The target is an HhH-GPD domain-containing protein from the Nitrospinae/Tectomicrobia group.

Target sequence: MRLLADDLRRRFGVPPRKPRAGILDALIQTLLSQSTTDHNRDLAFGALKRRFKGWDEVAAARPAALARVIRPAGLGNQKAGRISAFLRWLKGERGELSLEFLHAASDEEAVALLTRHKGVGVKTAYVTLMLASSRDLFPVDVHIHRIARRLGLIGPRVTPEQAHGALAPLVPPGRAHELHMNLLAFGRTVCTARSPKCGGCGLRRHCPFYKTLPSPKAG

Starting binder: MEIDYDTAKAIVNAAARDYLEFSDKVFAEKDENGESEETAEEKLKDFDQFMDELQEYFSPYFSY

Computed backbone of the complex, before any changes:
Amino acid sequence: MRLLADDLRRRFGVPPRKPRAGILDALIQTLLSQSTTDHNRDLAFGALKRRFKGWDEVAAARPAALARVIRPAGLGNQKAGRISAFLRWLKGERGELSLEFLHAASDEEAVALLTRHKGVGVKTAYVTLMLASSRDLFPVDVHIHRIARRLGLIGPRVTPEQAHGALAPLVPPGRAHELHMNLLAFGRTVCTARSPKCGGCGLRRHCPFYKTLPSPKAG
Amino acid sequence: MEIDYDTAKAIVNAAARDYLEFSDKVFAEKDENGESEETAEEKLKDFDQFMDELQEYFSPYFSY
Repeated sequence: MRLLADDLRRRFGVPPRKPRAGILDALIQTLLSQSTTDHNRDLAFGALKRRFKGWDEVAAARPAALARVIRPAGLGNQKAGRISAFLRWLKGERGELSLEFLHAASDEEAVALLTRHKGVGVKTAYVTLMLASSRDLFPVDVHIHRIARRLGLIGPRVTPEQAHGALAPLVPPGRAHELHMNLLAFGRTVCTARSPKCGGCGLRRHCPFYKTLPSPKAG
Repeated sequence: MEIDYDTAKAIVNAAARDYLEFSDKVFAEKDENGESEETAEEKLKDFDQFMDELQEYFSPYFSY
């Protein structure tokens, strides 16, 4: 994993961290980001903040009214239902719509609390906490799961959820955010799903997946 | 042929823009004509479904 992290740092640099947002805001932004672009997520989140005065008002809104507001993100009915259900659950659990108390919790405690609600999986919890609380947590998305399998860092039957635990001990300490962001860029531009650009990959000599590829006579 | 990430992003952004414009038009006409929100949402049903299917198709391109 260190060779991977160092190669990607040379290729992509050290990505800047954005200013810390509130944890609940980051969670809602993460839910809005599913299967869409950063641009459309930001449009939906901005519309949400303009329409409602605070999270209590969002929790009280009908899911259909919420879906209308977040429509730019797509999957509006599904996302509205998940947001509404989480906010109502959180208010029932804590009496207030804030996750700031998680700053005092261990990584394990914070992840366990967030994933107690069925609408929040391990990836969503890790992304939220990595971005909002400066924790050294390593989220595993579809790109990272593919890359890790191709490089032989996880077995062929390891699920994306299981990969969080399997990859965590391999991440160089203090570099989870850097490696996560650089692996996303790498998966989007080089180690792509269908037609990976292995000729431009600095890791191809160490890649079991590359060694299994046919060597087409310049086809 | 694999669509590159920038092209996938452009397609999803353009579709979402048209979807939002159509939604805004439907709700403006609803208010002018005195129609219910339910009637307006029914007019959006096919576009809602199209966006869901489009984003599912492109979901492997997006991290979250």

All structures and effects described here come from a structure prediction model, not from measurement, and real binding may differ.

## Candidate 1: E41D

E41, in the binder's second helix, forms a salt bridge with target R71. E41D appears detrimental to predicted binding, so the starting design stays the parent.

D41 pairs with target R68 instead, and binder N13 and S23 lose their hydrogen bonds to target N40 and R71. Aspartate keeps the charge but is one carbon shorter, so reach may be the problem.

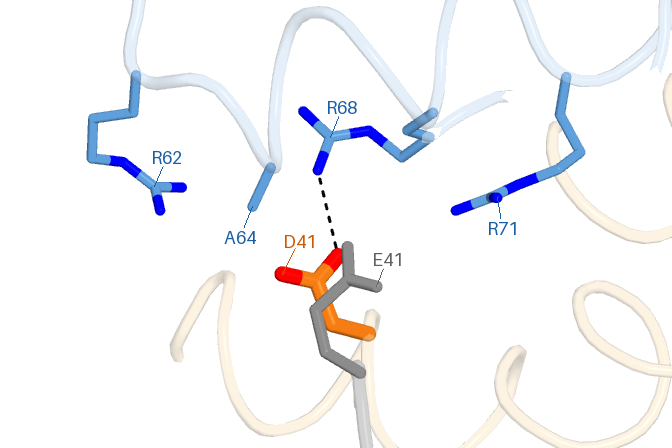
E41D near target R62, A64, R68 and R71, with the old side chain gray, the new one orange and target residues blue. Only one of the repeated predictions is pictured each time, with dashes for its possible hydrogen bonds; some don't hold up in repeat predictions, and the text doesn't count them.

## Candidate 2: R17S

R17, in the binder's first helix, has no consistent contact with the target. Predicted affinity after R17S is reduced, and the swap is dropped.

S17 only grazes target H39 and L43, while binder S23 and E41 both lose hold of target R71. The local contacts don't explain this, though serine is a poorer helix former than arginine.

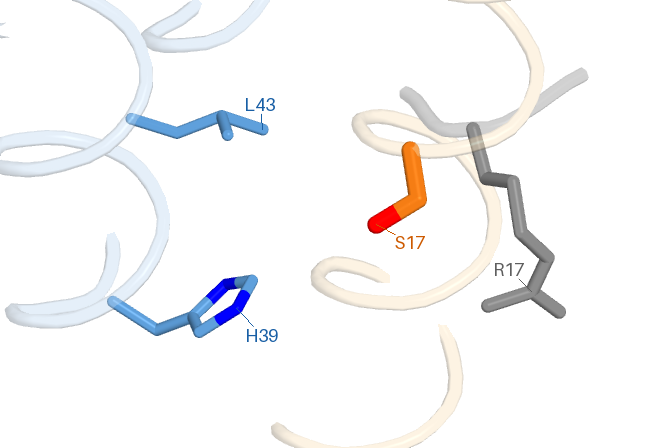
R17S beside target H39 and L43.

## Candidate 3: S23V/Y64E

Binder S23, in the first helix, hydrogen-bonds to target R71. The C-terminal Y64 rests against target S33, V127 and H180, and hydrogen-bonds to H180. With S23V/Y64E, the modelled grip on the target stays about as it was, and the parent is kept.

The binder shifts position. V23 leans on target R68, while E64 makes a salt bridge with target K123 and touches V142. The new contacts may simply offset the old ones.

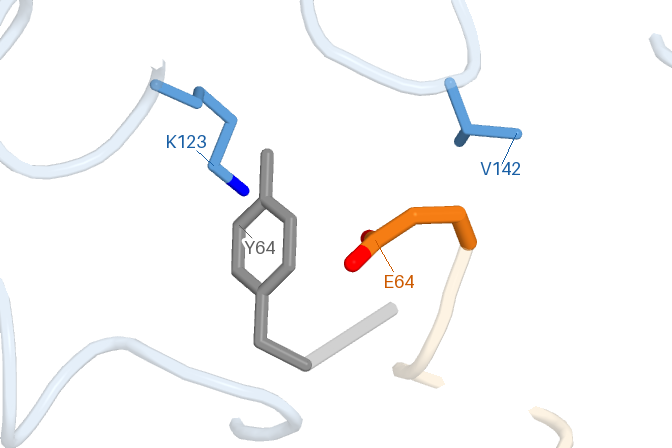
Y64E with target K123 and V142, the old binder laid onto the new pose.

## Candidate 4: A16G/S59G

Binder A16, in the first helix, brushes target N40 and P72, and S59, in the second, brushes target S35. In the computed comparison, A16G/S59G strengthens binding, and this design becomes the parent.

The glycines make only light contact themselves, but the pose shifts. Binder R17 now meets target H39, Y19 meets P72, and V12 gains a backbone hydrogen bond to N40, although hydrogen bonds from N13, Y19 and S23 are lost. Removing side chains plausibly lets the helices settle better, but neither swap was tried alone.

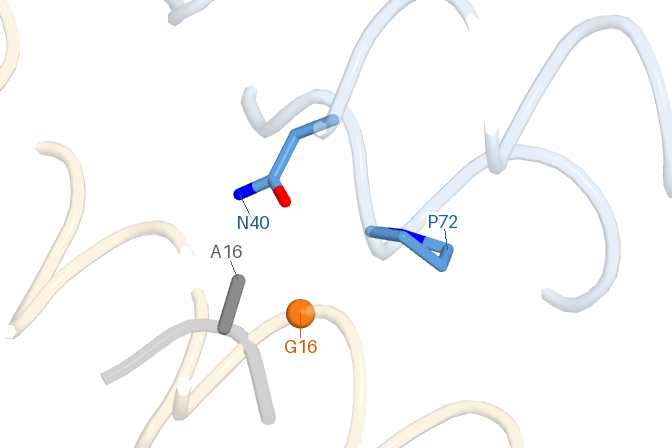
A16G beside target N40 and P72.

## Candidate 5: Y5I/L44W

Binder Y5, early in the first helix, lies against target R188, and L44, in the second, against target R68. The Y5I/L44W substitutions reduce predicted affinity and are discarded.

I5 has no lasting target contact, W44 only skims R68, and binder V12 comes away from target T37. Both old side chains could cushion the hydrocarbon stem of an arginine, and neither replacement seems to do so. The cost could come from either or both.

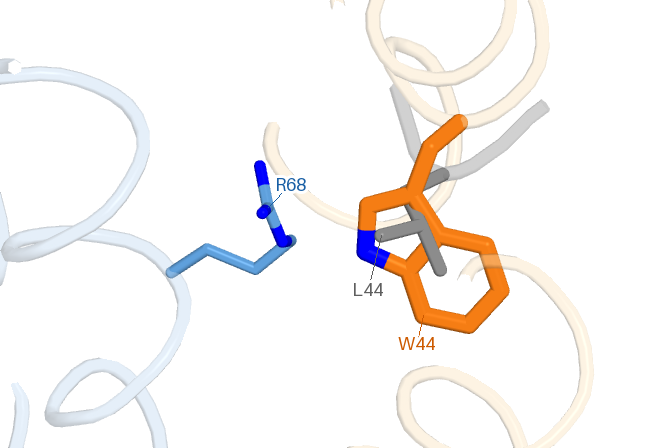
L44W next to target R68.

## Candidate 6: G16Y

Binder G16 makes faint contact with target N40, L43 and P72. G16Y appears strongly detrimental to predicted binding, so glycine stays.

Y16 reaches target G74 and the binder moves, losing the three contacts that V12, R17 and Y19 gained in candidate 4. There is probably too little room for a ring here, so the helix has to reposition.

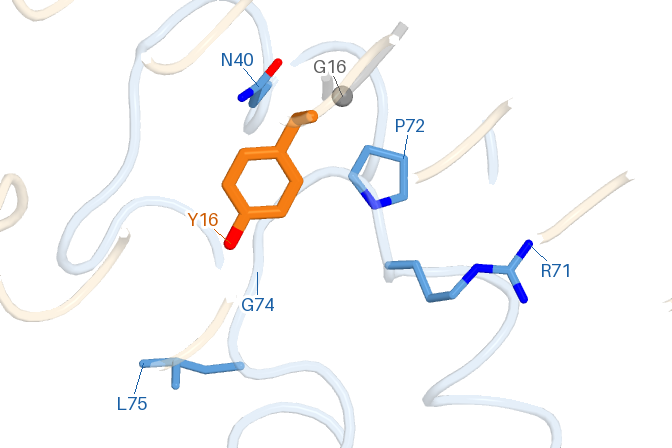
G16Y among target N40, R71, P72, G74 and L75.

## Candidate 7: E2R/R17F

In the current parent, E2 in the N-terminal loop forms a salt bridge with target R194. Binder R17 hydrogen-bonds to target H39 and lies against both H39 and L43. Predicted affinity after E2R/R17F is sharply reduced, and the parent stands.

The model cannot place this variant reliably, so there are no new contacts to read. R2 would put a positive charge near target R194, and phenylalanine cannot make the side-chain hydrogen bond that R17 does. Either could contribute.

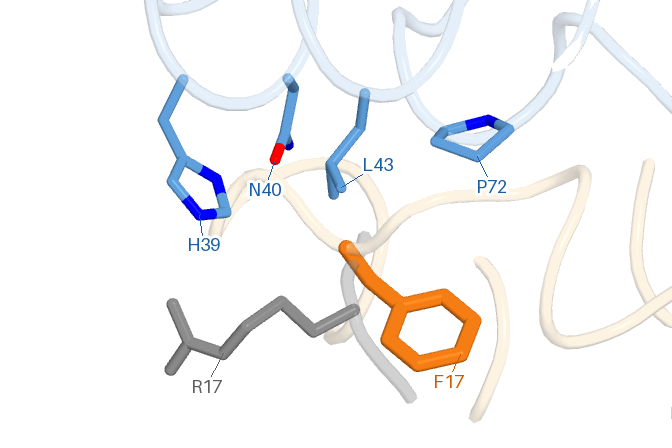
R17F with target H39, N40, L43 and P72, the variant laid onto the parent's pose.

## Candidate 8: Y5M

Binder Y5 again starts out against target R188. Y5M leaves the modelled grip essentially as it was, and is not carried forward.

M5 has no stable target contact, and binder K9 and V12 slip off target T37. That these losses cost so little suggests that the ring's contact with R188 is dispensable.

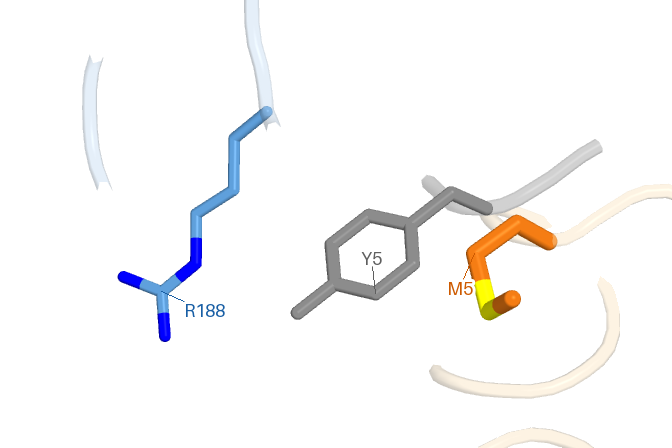
Y5M next to target R188.

## Candidate 9: Y64M

In this parent, binder Y64 holds target K123 through a backbone hydrogen bond. The computed result for Y64M is little change in binding, so tyrosine stays.

M64 only brushes target Q34, K123, D141 and V142. As with the glutamate in candidate 3, the end of the chain seems to cope without an aromatic ring.

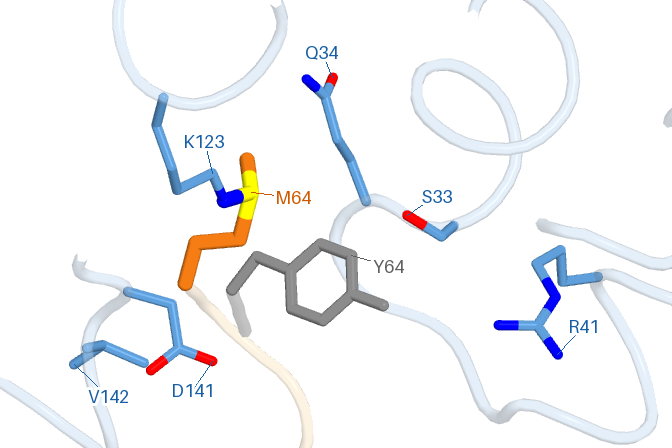
Y64M among target S33, Q34, R41, K123, D141 and V142.

## Candidate 10: Y19W

Binder Y19, in the first helix, nestles against target R68, R71 and P72. The Y19W substitution reduces predicted affinity and is set aside.

W19 keeps all three contacts and adds a hydrogen bond to the backbone of target R68, but binder D48 loses its packing against R71. The larger ring may crowd this shared arginine, costing more than the new bond returns.

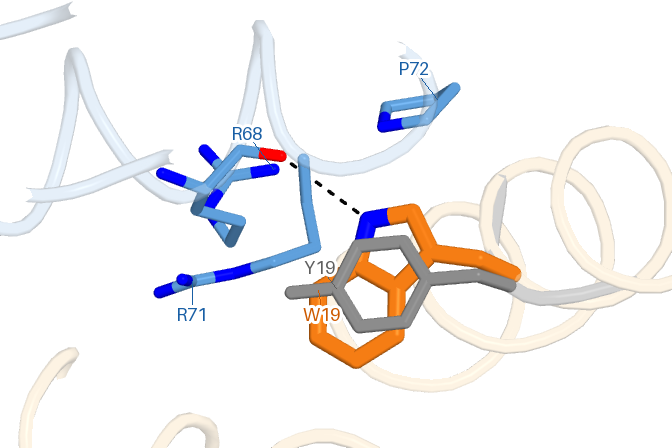
Y19W against target R68, R71 and P72.

## Candidate 11: L20Q/E37S

Binder L20, in the first helix, sits against target L43, and E37, in the second, forms a salt bridge with target R62. L20Q/E37S appears highly detrimental to predicted binding, and the parent is kept.

Q20 still touches L43 and hydrogen-bonds to its backbone. S37 loses steady contact with the target, and binder E41 also loses its salt bridge to R62. Losing both charge pairs is a plausible cause, as is putting a polar amide into a hydrophobic contact, and this candidate cannot separate the two.

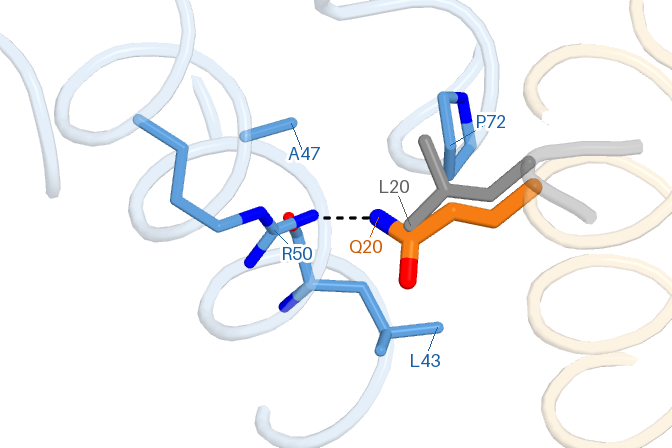
L20Q with target L43, A47, R50 and P72.

## Candidate 12: K9Y

Binder K9, in the first helix, rests on target T37. Predicted affinity after K9Y is about unchanged, so lysine stays.

Y9 rests on the same threonine. The contact probably needs only some hydrocarbon surface, which a lysine stem and a tyrosine ring both supply.

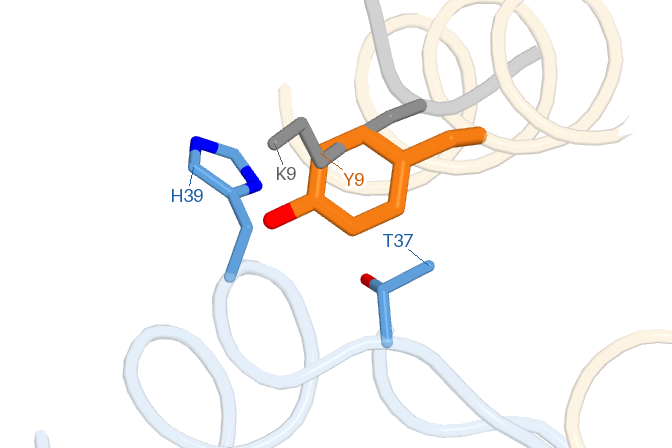
K9Y beside target T37 and H39.

## Candidate 13: Y5W

Here binder Y5, the partner of target R188, is swapped for a larger aromatic. With Y5W, the modelled grip remains much the same, and the parent is retained.

W5 finds no regular partner, and binder K9 loses touch with target T37. Like methionine, tryptophan gives up R188 at no clear cost. That casts some suspicion on L44W in candidate 5, though isoleucine was never tried alone.

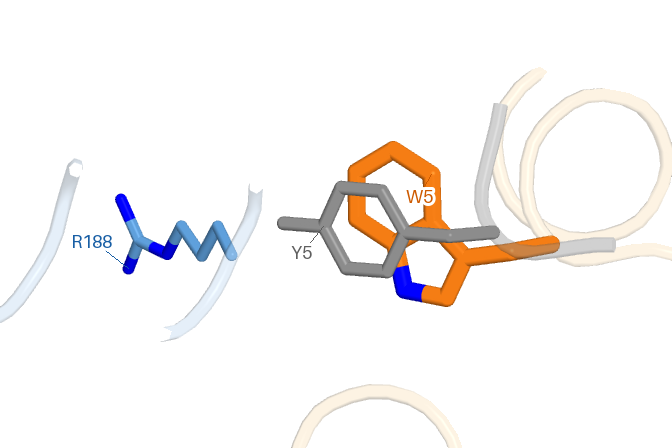
Y5W next to target R188.

## Candidate 14: Q55A

Binder Q55, in the second helix, hydrogen-bonds to the backbone of target S35 and lies against G74 and L75. Q55A is predicted to strengthen binding, and it becomes the new parent.

A55 keeps only the L75 contact, and binder F62 loses target S35, but other residues gain. Binder M51 meets target P72, D52 hydrogen-bonds to the backbone of L75, and P60 makes a backbone hydrogen bond with H143. The small, helix-friendly alanine probably lets this stretch fit more snugly, which outweighs glutamine's hydrogen bond.

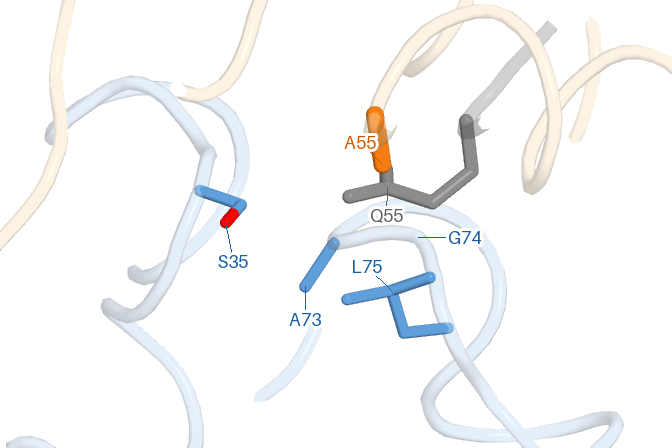
Q55A with target S35, A73, G74 and L75.

## Candidate 15: F22H/Y64M

Binder F22, in the first helix, has no persistent target contact. Y64 now lies against target S33, V127 and L184, with a backbone hydrogen bond to K123. The F22H/Y64M substitutions are roughly neutral for predicted affinity and are not adopted.

H22 likewise stays clear of the target, and M64 keeps only the backbone bond. The ring's packing again seems to add little.

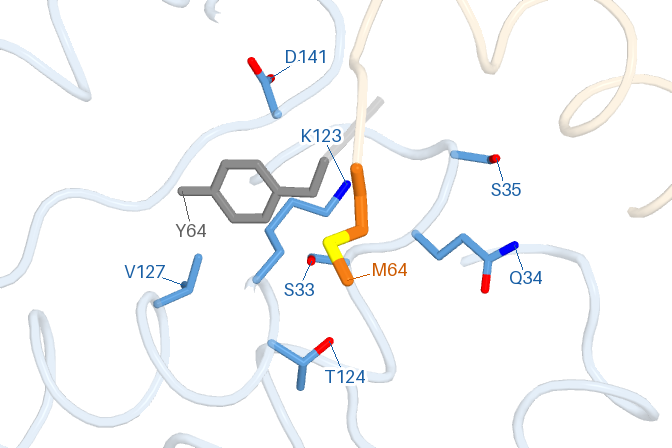
Y64M among target S33, Q34, S35, K123, T124, V127 and D141.

## The resulting design

The best design is candidate 14, carrying A16G/Q55A/S59G. It is predicted to bind better than the start, and its interface is modelled with confidence.

Final binder: MEIDYDTAKAIVNAAGRDYLEFSDKVFAEKDENGESEETAEEKLKDFDQFMDELAEYFGPYFSY

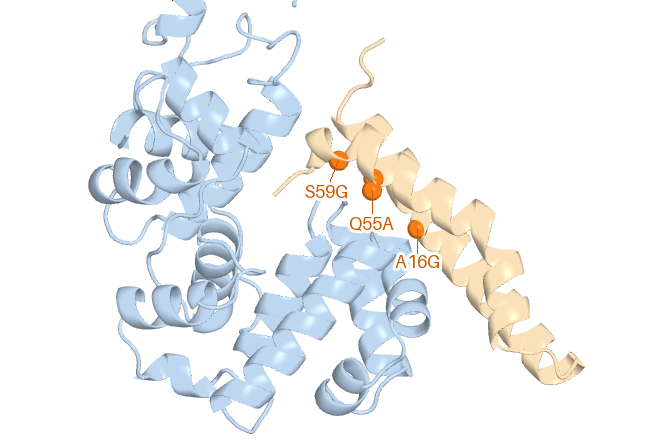
The whole final complex, with the target pale blue, the binder pale orange and the side chains that differ from the start as orange spheres.

## What this target wants

The predictions favor acidic side chains facing the target's arginines: binder E37 and E41 at R62, and D48 and D52 at R71. Beside these, they favor hydrophobic packing, with binder Y19, L20 and M51 around target P72, and F27 and L44 against R68. Binder K9, V12, N13 and R17 cover the target's T37 to N40 stretch, with arginine preferred over serine at 17. At the C-terminal end, binder P60, Y61, F62 and Y64 make backbone hydrogen bonds with target H143, R188 and K123. Several of these residues were never swapped, so their role is inferred from the modelled structure.

Small side chains are favored where the helices approach the target: alanine at binder position 55, and glycine at 16 and 59, the latter two supported as a pair. Positions 5, 9, 22 and 64 tolerate some substitutions with no predicted gain.

The predictions argue against bulk at binder position 16, a larger ring at 19 and a shorter acid at 41, as well as the combinations Y5I/L44W, E2R/R17F and L20Q/E37S. They also suggest judging a swap by its effect on neighboring contacts, since Y19W adds a hydrogen bond and fares worse, while Q55A gives one up and fares better.